# Fitting a minibinder to a LytR/AlgR family response regulator

The binder covers a largely helical surface of a LytR/AlgR family response regulator transcription factor from Pedobacter aquatilis. Nonpolar side chains lie in the middle of this surface, with lysines and acidic residues around the rim. The binder is a 64-residue miniprotein with three helices.

Target sequence: MNNSHPQSCIIVDDDPTTIVVFENYIAHIPKLRLESSFTDPLKAIDHIKKLKQIEFLFLDIKMKVSGIDIAKKLRGHVRYLIFITAYKEYALDAFKVGCDQYLVKPVSFEKFLSTVNELIKKNRKQSNITDFTTESG

Starting binder: MSLEELYEKGQKAMKNPDYAEEFIEFLEEARKKYPNSKNLQAKFALKLLEEIVKRYEKEQKKKQ

Predicted structure:
């Protein structure tokens, strides 16, 4: 195991079925620790700001508050910003807000796992000096 | 063309799901190929966006 604790993650998606699927995926990835899941994006914003920092945010786009707008508010609180959405047309908006990945539903476990592993692998060299993980809650 | 004009035309092109998928897949490949350089990822993403816009505009002229 590298010198990191399991990476905290939060899911925000107004579809409860989607949340159950990704909670199950996360349960099978020892490198990840699910902090919370939200169907209400306003509650997610408040929660993430109270935590001050999280590693992974898995964020839907089409909700009562746009995921693009949420990303603009929360970008400084999130190490890895990943959009998971049924809509391809927001890819350029996601690029402009600096997302780390854009996944189009449906997302297989294999695709979800490879995405997480590739992002963690990239940051092993970068994070040895600066650790984004905080134990505060 | 200016970056603002490229983005504006790019957003129109992205309404075609084939172009959107092409851009999404390229962003993933750029991340894999240049994992430690956000600058190179962005440079090549913008180059692809220019190419997509050119193809999109050529298609619009054929529809006229």
């Amino acid at each position: 195991m590298n010198n990191s604790h399991p990476q905290s993650c939060i899911i925000v998606d107004d579809d409860p079925t989607t949340i159950v699927v990704f909670e199950n995926y996360i349960a099978h990835i020892p490198k990840l620790r699910l902090e919370s899941s939200f169907t209400d994006p306003l509650k997610a914003i408040d929660h993430i700001k109270k935590l001050k920092q999280i590693e992974f945010l898995f964020l839907d786009i089409k909700m009562k508050v746009s995921g693009i707008d949420i990303a603009k508010k929360l970008r400084g609180h999130v190490r890895y910003l990943i959009f998971i959405t049924a809509y391809k047309e927001y890819a350029l908006d996601a690029f402009k807000v600096g997302c780390d990945q854009y996944l189009v539903k449906p997302v297989s476990f294999e695709k979800f796992l490879s995405t997480v592993n590739e992002l963690i692998k990239k940051n092993r060299k970068q994070s040895n000096i600066t650790d984004f993980t905080t134990e505060s809650g | 063309m200016s970056l603002e004009e490229l983005y504006e035309k790019g957003q129109k092109a992205m309404k075609n799901p084939d172009y959107a998928e092409e851009f999404i897949e390229f962003l993933e490949e750029a991340r894999k190929k240049y994992p430690n350089s956000k600058n190179l990822q962005a440079k090549f993403a913008l180059k692809l966006l220019e190419e997509i816009v050119k193809r999109y505009e050529k298609e619009q002229k054929k529809k006229q």

All structures and binding effects here are computed, not measured, and may be mistaken. Each variant is built on the best design so far, called the incumbent, and compared with it.

## 1. Leucine in place of Pro17

The binder's Pro17, in helix 2, only grazes the target's Lys88. Does leucine here weaken the interaction?

Result: No, the interaction is predicted to tighten, and this variant becomes the incumbent. Leu17 rests against the target's Glu89. Its longer side chain probably reaches surface that proline cannot, and leucine also tends to suit a helix.

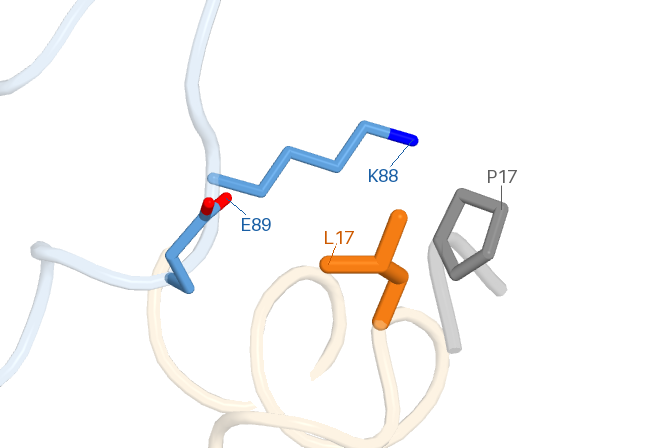
Leucine in place of Pro17 near Lys88 and Glu89, with the old side chain gray, the new one orange and the target's residues blue. Only one of the repeated predictions is pictured each time, with dashes for its possible hydrogen bonds; some don't hold up in repeat predictions, and the text doesn't count them.

## 2. Valine in place of Pro35

Pro35, in the loop between binder helices 2 and 3, lies against the target's Lys122. Would a valine variant bind more weakly than the incumbent, or more strongly?

Result: Much more weakly, most likely, so proline stays. The variant has no reliably modelled position on the target. Proline restricts the backbone, and losing that restraint may unsettle the loop and the helices it joins.

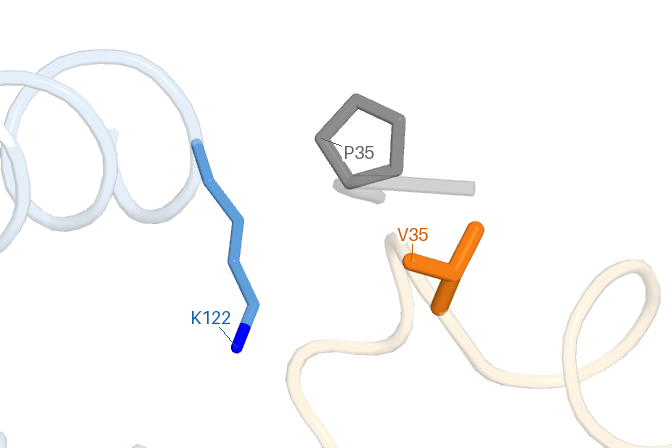
Valine in place of Pro35 near the target's Lys122, with the variant laid onto the earlier design's pose.

## 3. Asparagine in place of Phe23

Phe23, in binder helix 2, nestles against the target's Ala91, Leu92 and Phe95. How does binding shift, if at all, with asparagine here?

Result: Predicted binding hardly shifts, and the incumbent stands. However, the binder is modelled in a different pose, where Asn23 just brushes the target's Pro16. The tie therefore does not show that a small polar residue can do phenylalanine's job at the original site.

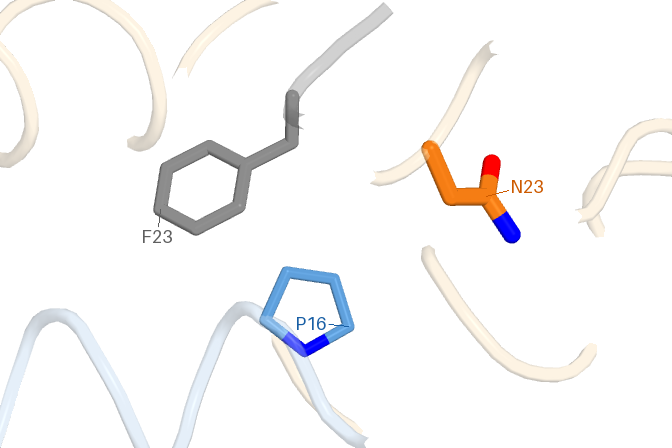
Asparagine in place of Phe23 near the target's Pro16, with the old binder laid onto the new pose.

## 4. Serine in place of Gly10

Gly10, in binder helix 1, makes slight contact with the target's Leu92. How does serine look for binding?

Result: Poor; predicted binding deteriorates, and glycine stays. Ser10 has the same faint contact with Leu92, so the contacts do not explain the decline. There may be little room for a side chain here.

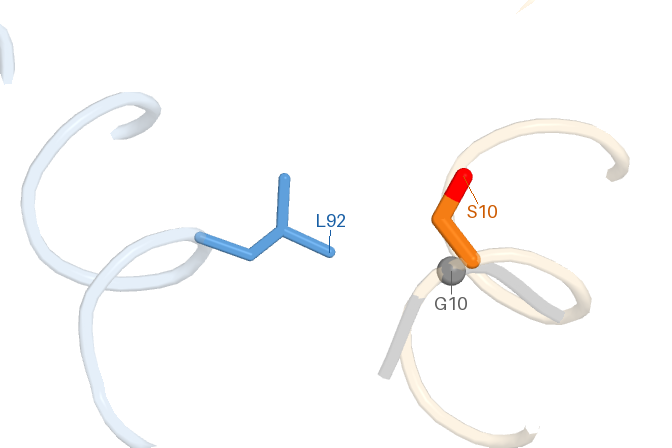
Serine in place of Gly10, beside the target's Leu92.

## 5. Glycine in place of Asn36

The binder's Asn36 follows Pro35 in the loop and skims the target's Lys122. Does glycine here weaken the interaction?

Result: No, the modelled interaction tightens, and Gly36 is carried forward. The light contact with Lys122 is unchanged and offers no explanation. Glycine can adopt backbone angles that strain other residues, which may ease the turn.

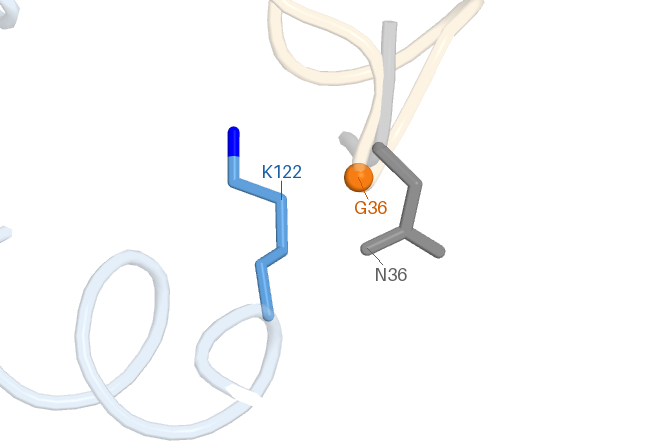
Glycine in place of Asn36, near the target's Lys122.

## 6. Lysine in place of Glu21

Glu21, in binder helix 2, lies along the target's Lys88 and forms a salt bridge with it. Would a lysine variant bind more weakly or more strongly?

Result: Far more weakly, by prediction, and the incumbent is kept. Lys21 still touches Lys88, but the salt bridge is gone. Trading an attraction for two neighboring positive charges is the likely cost.

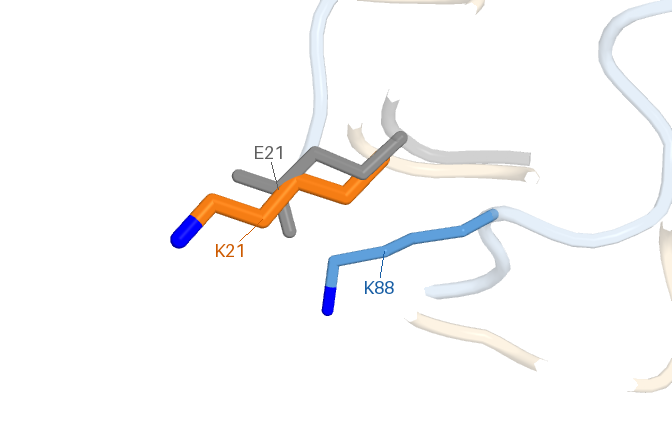
Lysine in place of Glu21, beside the target's Lys88.

## 7. Aspartate in place of Gln11

Gln11, in binder helix 1, contacts the target's Leu92 and hydrogen-bonds to its Asp93. Which way, if any, does binding shift with aspartate?

Result: It shifts upward in the prediction, making this variant the incumbent. Asp11 gives up both earlier contacts and forms a salt bridge with the target's Lys96. That pairing apparently outweighs the drawback of sitting near the like charge of Asp93.

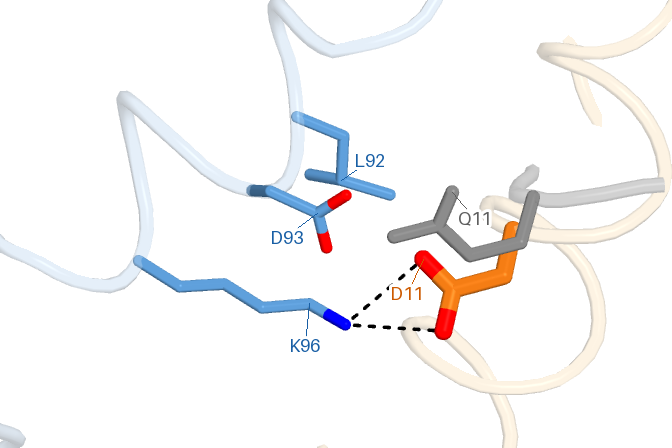
Aspartate in place of Gln11, with the target's Leu92, Asp93 and Lys96.

## 8. Glutamate in place of Pro35

The binder's loop still carries Pro35, which meets the target's Lys122 in the starting design. How does glutamate here look for binding?

Result: Very poor; expected binding falls sharply, and proline stays. Although glutamate could in principle pair with a lysine, no dependable bound arrangement emerges. Together with the valine variant, this suggests that proline matters for the shape it gives the backbone.

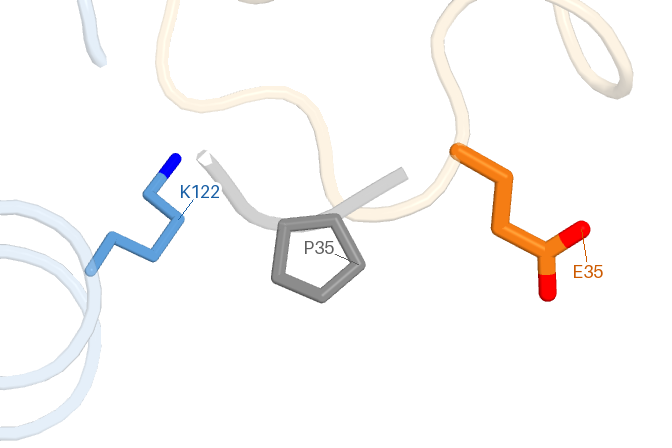
Glutamate in place of Pro35 near the target's Lys122, with the variant laid onto the earlier design's pose.

## 9. Glutamate in place of Gly10

The binder's Gly10 sits at the edge of contact with the target's Leu92. Does glutamate here weaken the interaction?

Result: Yes, it is predicted to weaken it greatly, and glycine remains. Glu10 gains a salt bridge with the target's Lys96, but the binder's Tyr7 loses its hold on both Leu92 and Lys96. As with serine, crowding is a plausible cause, and a new salt bridge does not make up for the lost packing.

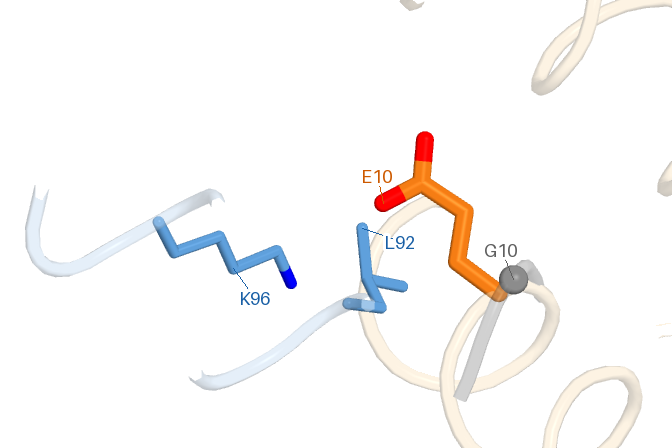
Glutamate in place of Gly10, with the target's Leu92 and Lys96.

## 10. Substitutions at positions 11, 24, 39 and 46

This variant has alanine in place of Asp11, glutamate in place of Ile24, histidine in place of Asn39 and alanine in place of Leu46. In the incumbent, Asp11 pairs with the target's Lys96, Ile24 contacts its Lys88, Ala91 and Tyr102, and Leu46 leans on its Phe95. Asn39, in helix 3, has no lasting target contact. Would the variant bind more weakly or more strongly?

Result: Much more weakly, most likely, and none of the four is kept. The model cannot place the binder with confidence. Losing a salt bridge, putting charge in a largely nonpolar spot and shrinking the cover over Phe95 could each contribute, but their effects cannot be separated.

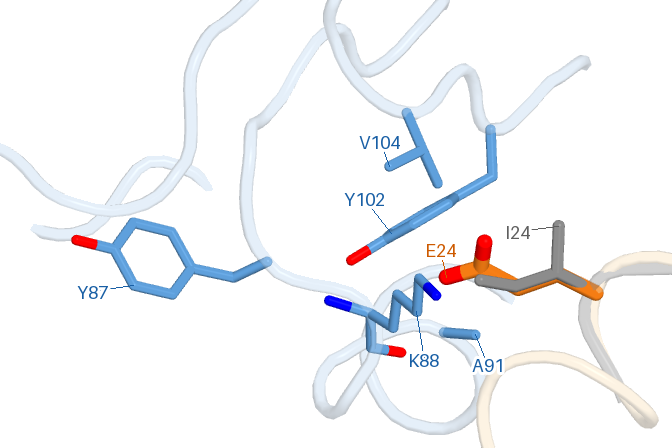
Glutamate in place of Ile24 near the target's Tyr87, Lys88, Ala91, Tyr102 and Val104, with the variant laid onto the earlier design's pose.

## 11. Substitutions at positions 19, 21, 27 and 39

Here the binder has phenylalanine in place of Tyr19, glutamine in place of Glu21, methionine in place of Leu27 and histidine in place of Asn39. Glu21 bridges to the target's Lys88 and Leu27, also in helix 2, touches its Phe95, while Tyr19 and Asn39 make no consistent target contact. How does binding shift, if at all?

Result: Computed binding shifts upward, and all four substitutions enter the incumbent. Met27 reaches the target's Ala91 and Tyr102 as well as Phe95. Gln21 stays against Lys88 with a hydrogen bond, suggesting that a neutral partner can serve where a positive one fares badly. Phe19 and His39 have no regular contact with the target. Methionine's wider reach may help, but no single substitution can be credited.

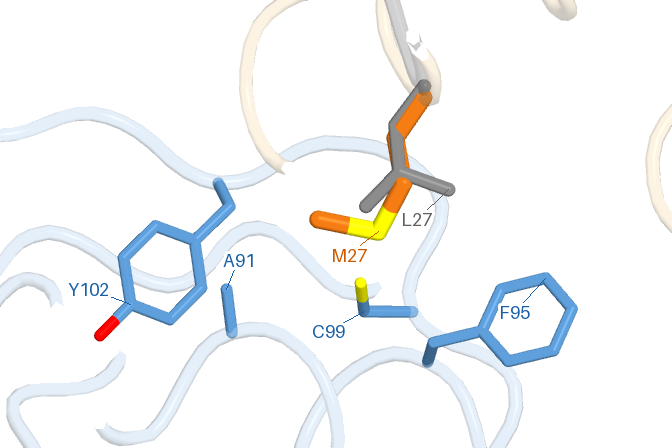
Methionine in place of Leu27, with the target's Ala91, Phe95, Cys99 and Tyr102.

## 12. Substitutions at positions 14, 23, 34 and 35

This variant has arginine in place of Met14, tyrosine in place of Phe23, histidine in place of Tyr34 and leucine in place of Pro35. Met14, in helix 1, rests on the target's Leu92, and Phe23 on its Ala91, Leu92 and Phe95. In the binder's loop, Pro35 grazes the target's Lys122, and Tyr34 has no stable target contact. How does the set look for binding?

Result: Very poor; predicted binding deteriorates steeply, and the set is dropped. No trustworthy pose is found. The variant brings polar groups to the nonpolar patch and removes the loop proline, so several causes are possible.

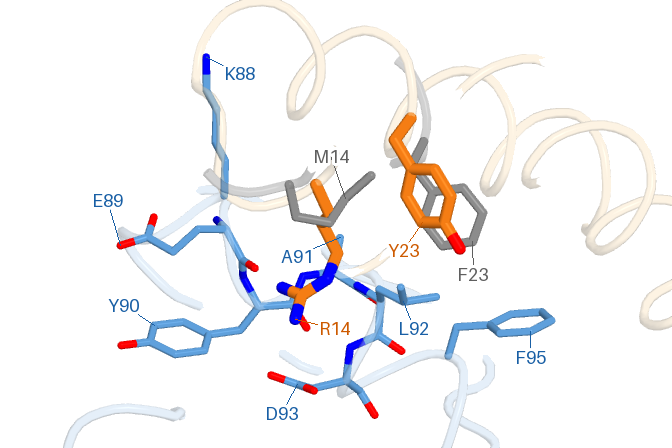
Tyrosine in place of Phe23 and arginine in place of Met14 near target residues Lys88 to Asp93 and Phe95, with the variant laid onto the earlier design's pose.

## 13. Methionine in place of Leu49

Leu49, in binder helix 3, presses against the target's Leu92. Does methionine here weaken the interaction?

Result: Yes, the predicted interaction weakens, so leucine stays. Met49 also contacts Leu92, leaving no obvious reason for the difference. Branched leucine may fit more snugly than flexible methionine, which gains no additional partner here.

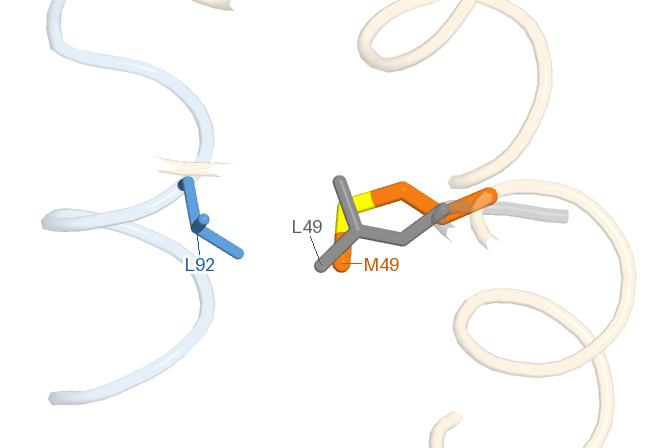
Methionine in place of Leu49, beside the target's Leu92.

## 14. Substitutions at positions 20, 31, 37 and 42

This variant has lysine in place of Ala20, glycine in place of Arg31, glutamate in place of Ser37 and aspartate in place of Ala42. In helix 2, Ala20 touches the target's Lys88, and Arg31 bridges to its Glu118 while contacting Leu119. Ala42, in helix 3, lies against the target's Phe95; Ser37, in the loop, has no steady partner on the target. Would binding be weaker or stronger?

Result: Far weaker, according to the model, and the incumbent holds. Lys20 contacts the target's Glu89, Asp42 sits against Phe95, and neither Gly31 nor Glu37 holds a target contact. Elsewhere, the binder's Tyr7, Leu17 and Met27 lose the target's Leu92, Glu89 and Ala91 respectively, and the binder's Lys32 nears the like-charged target Lys111. The lost salt bridge and the charge against an aromatic ring are likely suspects, though neither is tested alone.

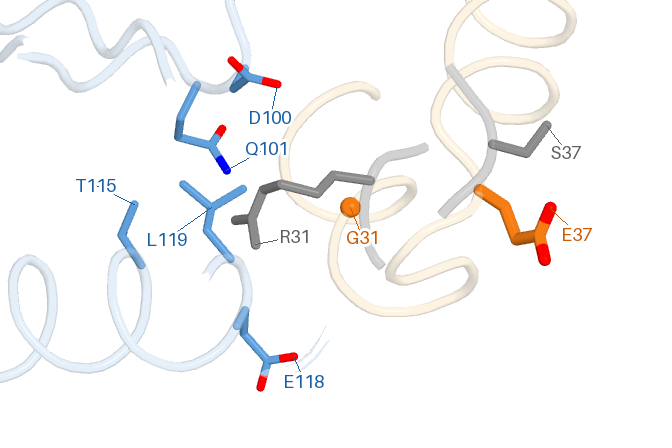
Glycine in place of Arg31 and glutamate in place of Ser37, with the target's Asp100, Gln101, Thr115, Glu118 and Leu119.

## 15. Methionine in place of Asp11

The binder's Asp11 pairs with the target's Lys96 and lies close to its Asp93. Does binding shift with methionine here?

Result: It shifts far downward in the prediction, and aspartate stays. Met11 touches the target's Leu92, Asp93 and Lys96 but cannot form the salt bridge. With aspartate ahead of both glutamine and methionine, charge pairing seems to matter more here than broad contact.

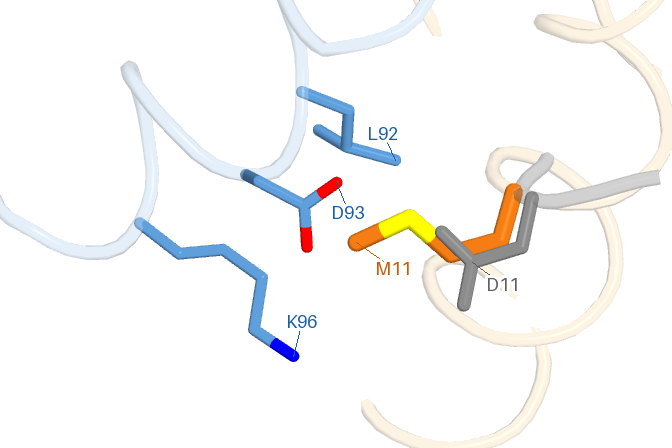
Methionine in place of Asp11, with the target's Leu92, Asp93 and Lys96.

## 16. Arginine in place of Met14

The binder's Met14 lies on the target's Leu92. How does arginine, on its own, look for binding?

Result: Very poor; modelled binding drops heavily, and methionine stays. Arg14 forms a salt bridge with the target's Asp93 instead of resting on Leu92. The binder's Leu17 and Leu49 also lose the target's Glu89 and Leu92 respectively, and the binder's Arg31 nears the positive target Lys111. The new pairing seems to come at the expense of the surrounding fit. This substitution could thus account for the decline in variant 12, without clearing its companions there.

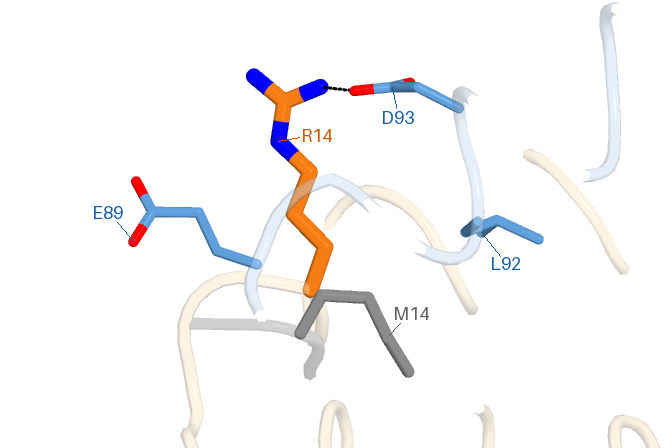
Arginine in place of Met14, with the target's Glu89, Leu92 and Asp93.

## The best design

Variant 11 is the best overall, with a confidently modelled interface and far better predicted binding than the start. It carries the substituted residues Asp11, Leu17, Phe19, Gln21, Met27, Gly36 and His39.

Final binder: MSLEELYEKGDKAMKNLDFAQEFIEFMEEARKKYPGSKHLQAKFALKLLEEIVKRYEKEQKKKQ

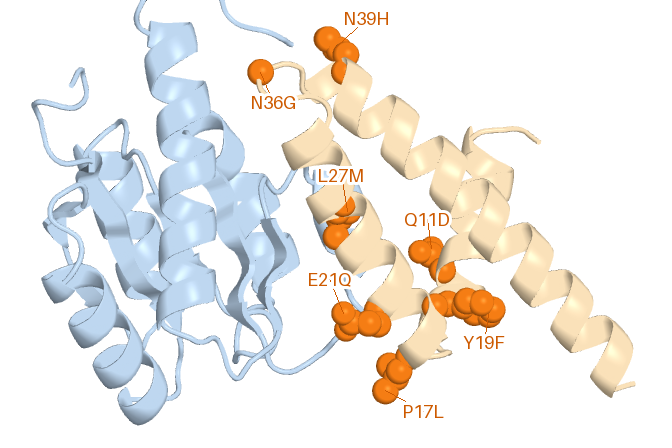
The whole final complex, with the target pale blue, the binder pale orange and the side chains that differ from the start shown as orange spheres.

## What does this target want from a binder?

The predictions favor nonpolar cover over the center of the site. The binder's Tyr7, Met14, Phe23 and Leu49 surround the target's Leu92, while Phe23, Met27, Ala42, Ala45 and Leu46 enclose its Phe95. Ile24 and Met27 extend the cover to the target's Ala91 and Tyr102, and Leu17 adds contact with its Glu89.

At the rim, they favor complementary polar side chains: aspartate at binder position 11 for the target's Lys96, and glutamate or glutamine at position 21 for its Lys88. The binder's Glu28, Arg31 and Lys38 pair with the target's Lys111, Glu118 and Asp100 respectively, though none is tested alone. Glycine is favored at binder positions 10 and 36, and proline at 35, probably for reasons of space and backbone shape.

The predictions argue against a positive charge facing the target's Lys88, against a nonpolar residue replacing the partner of its Lys96, and against salt bridges gained at the cost of packing around its Leu92.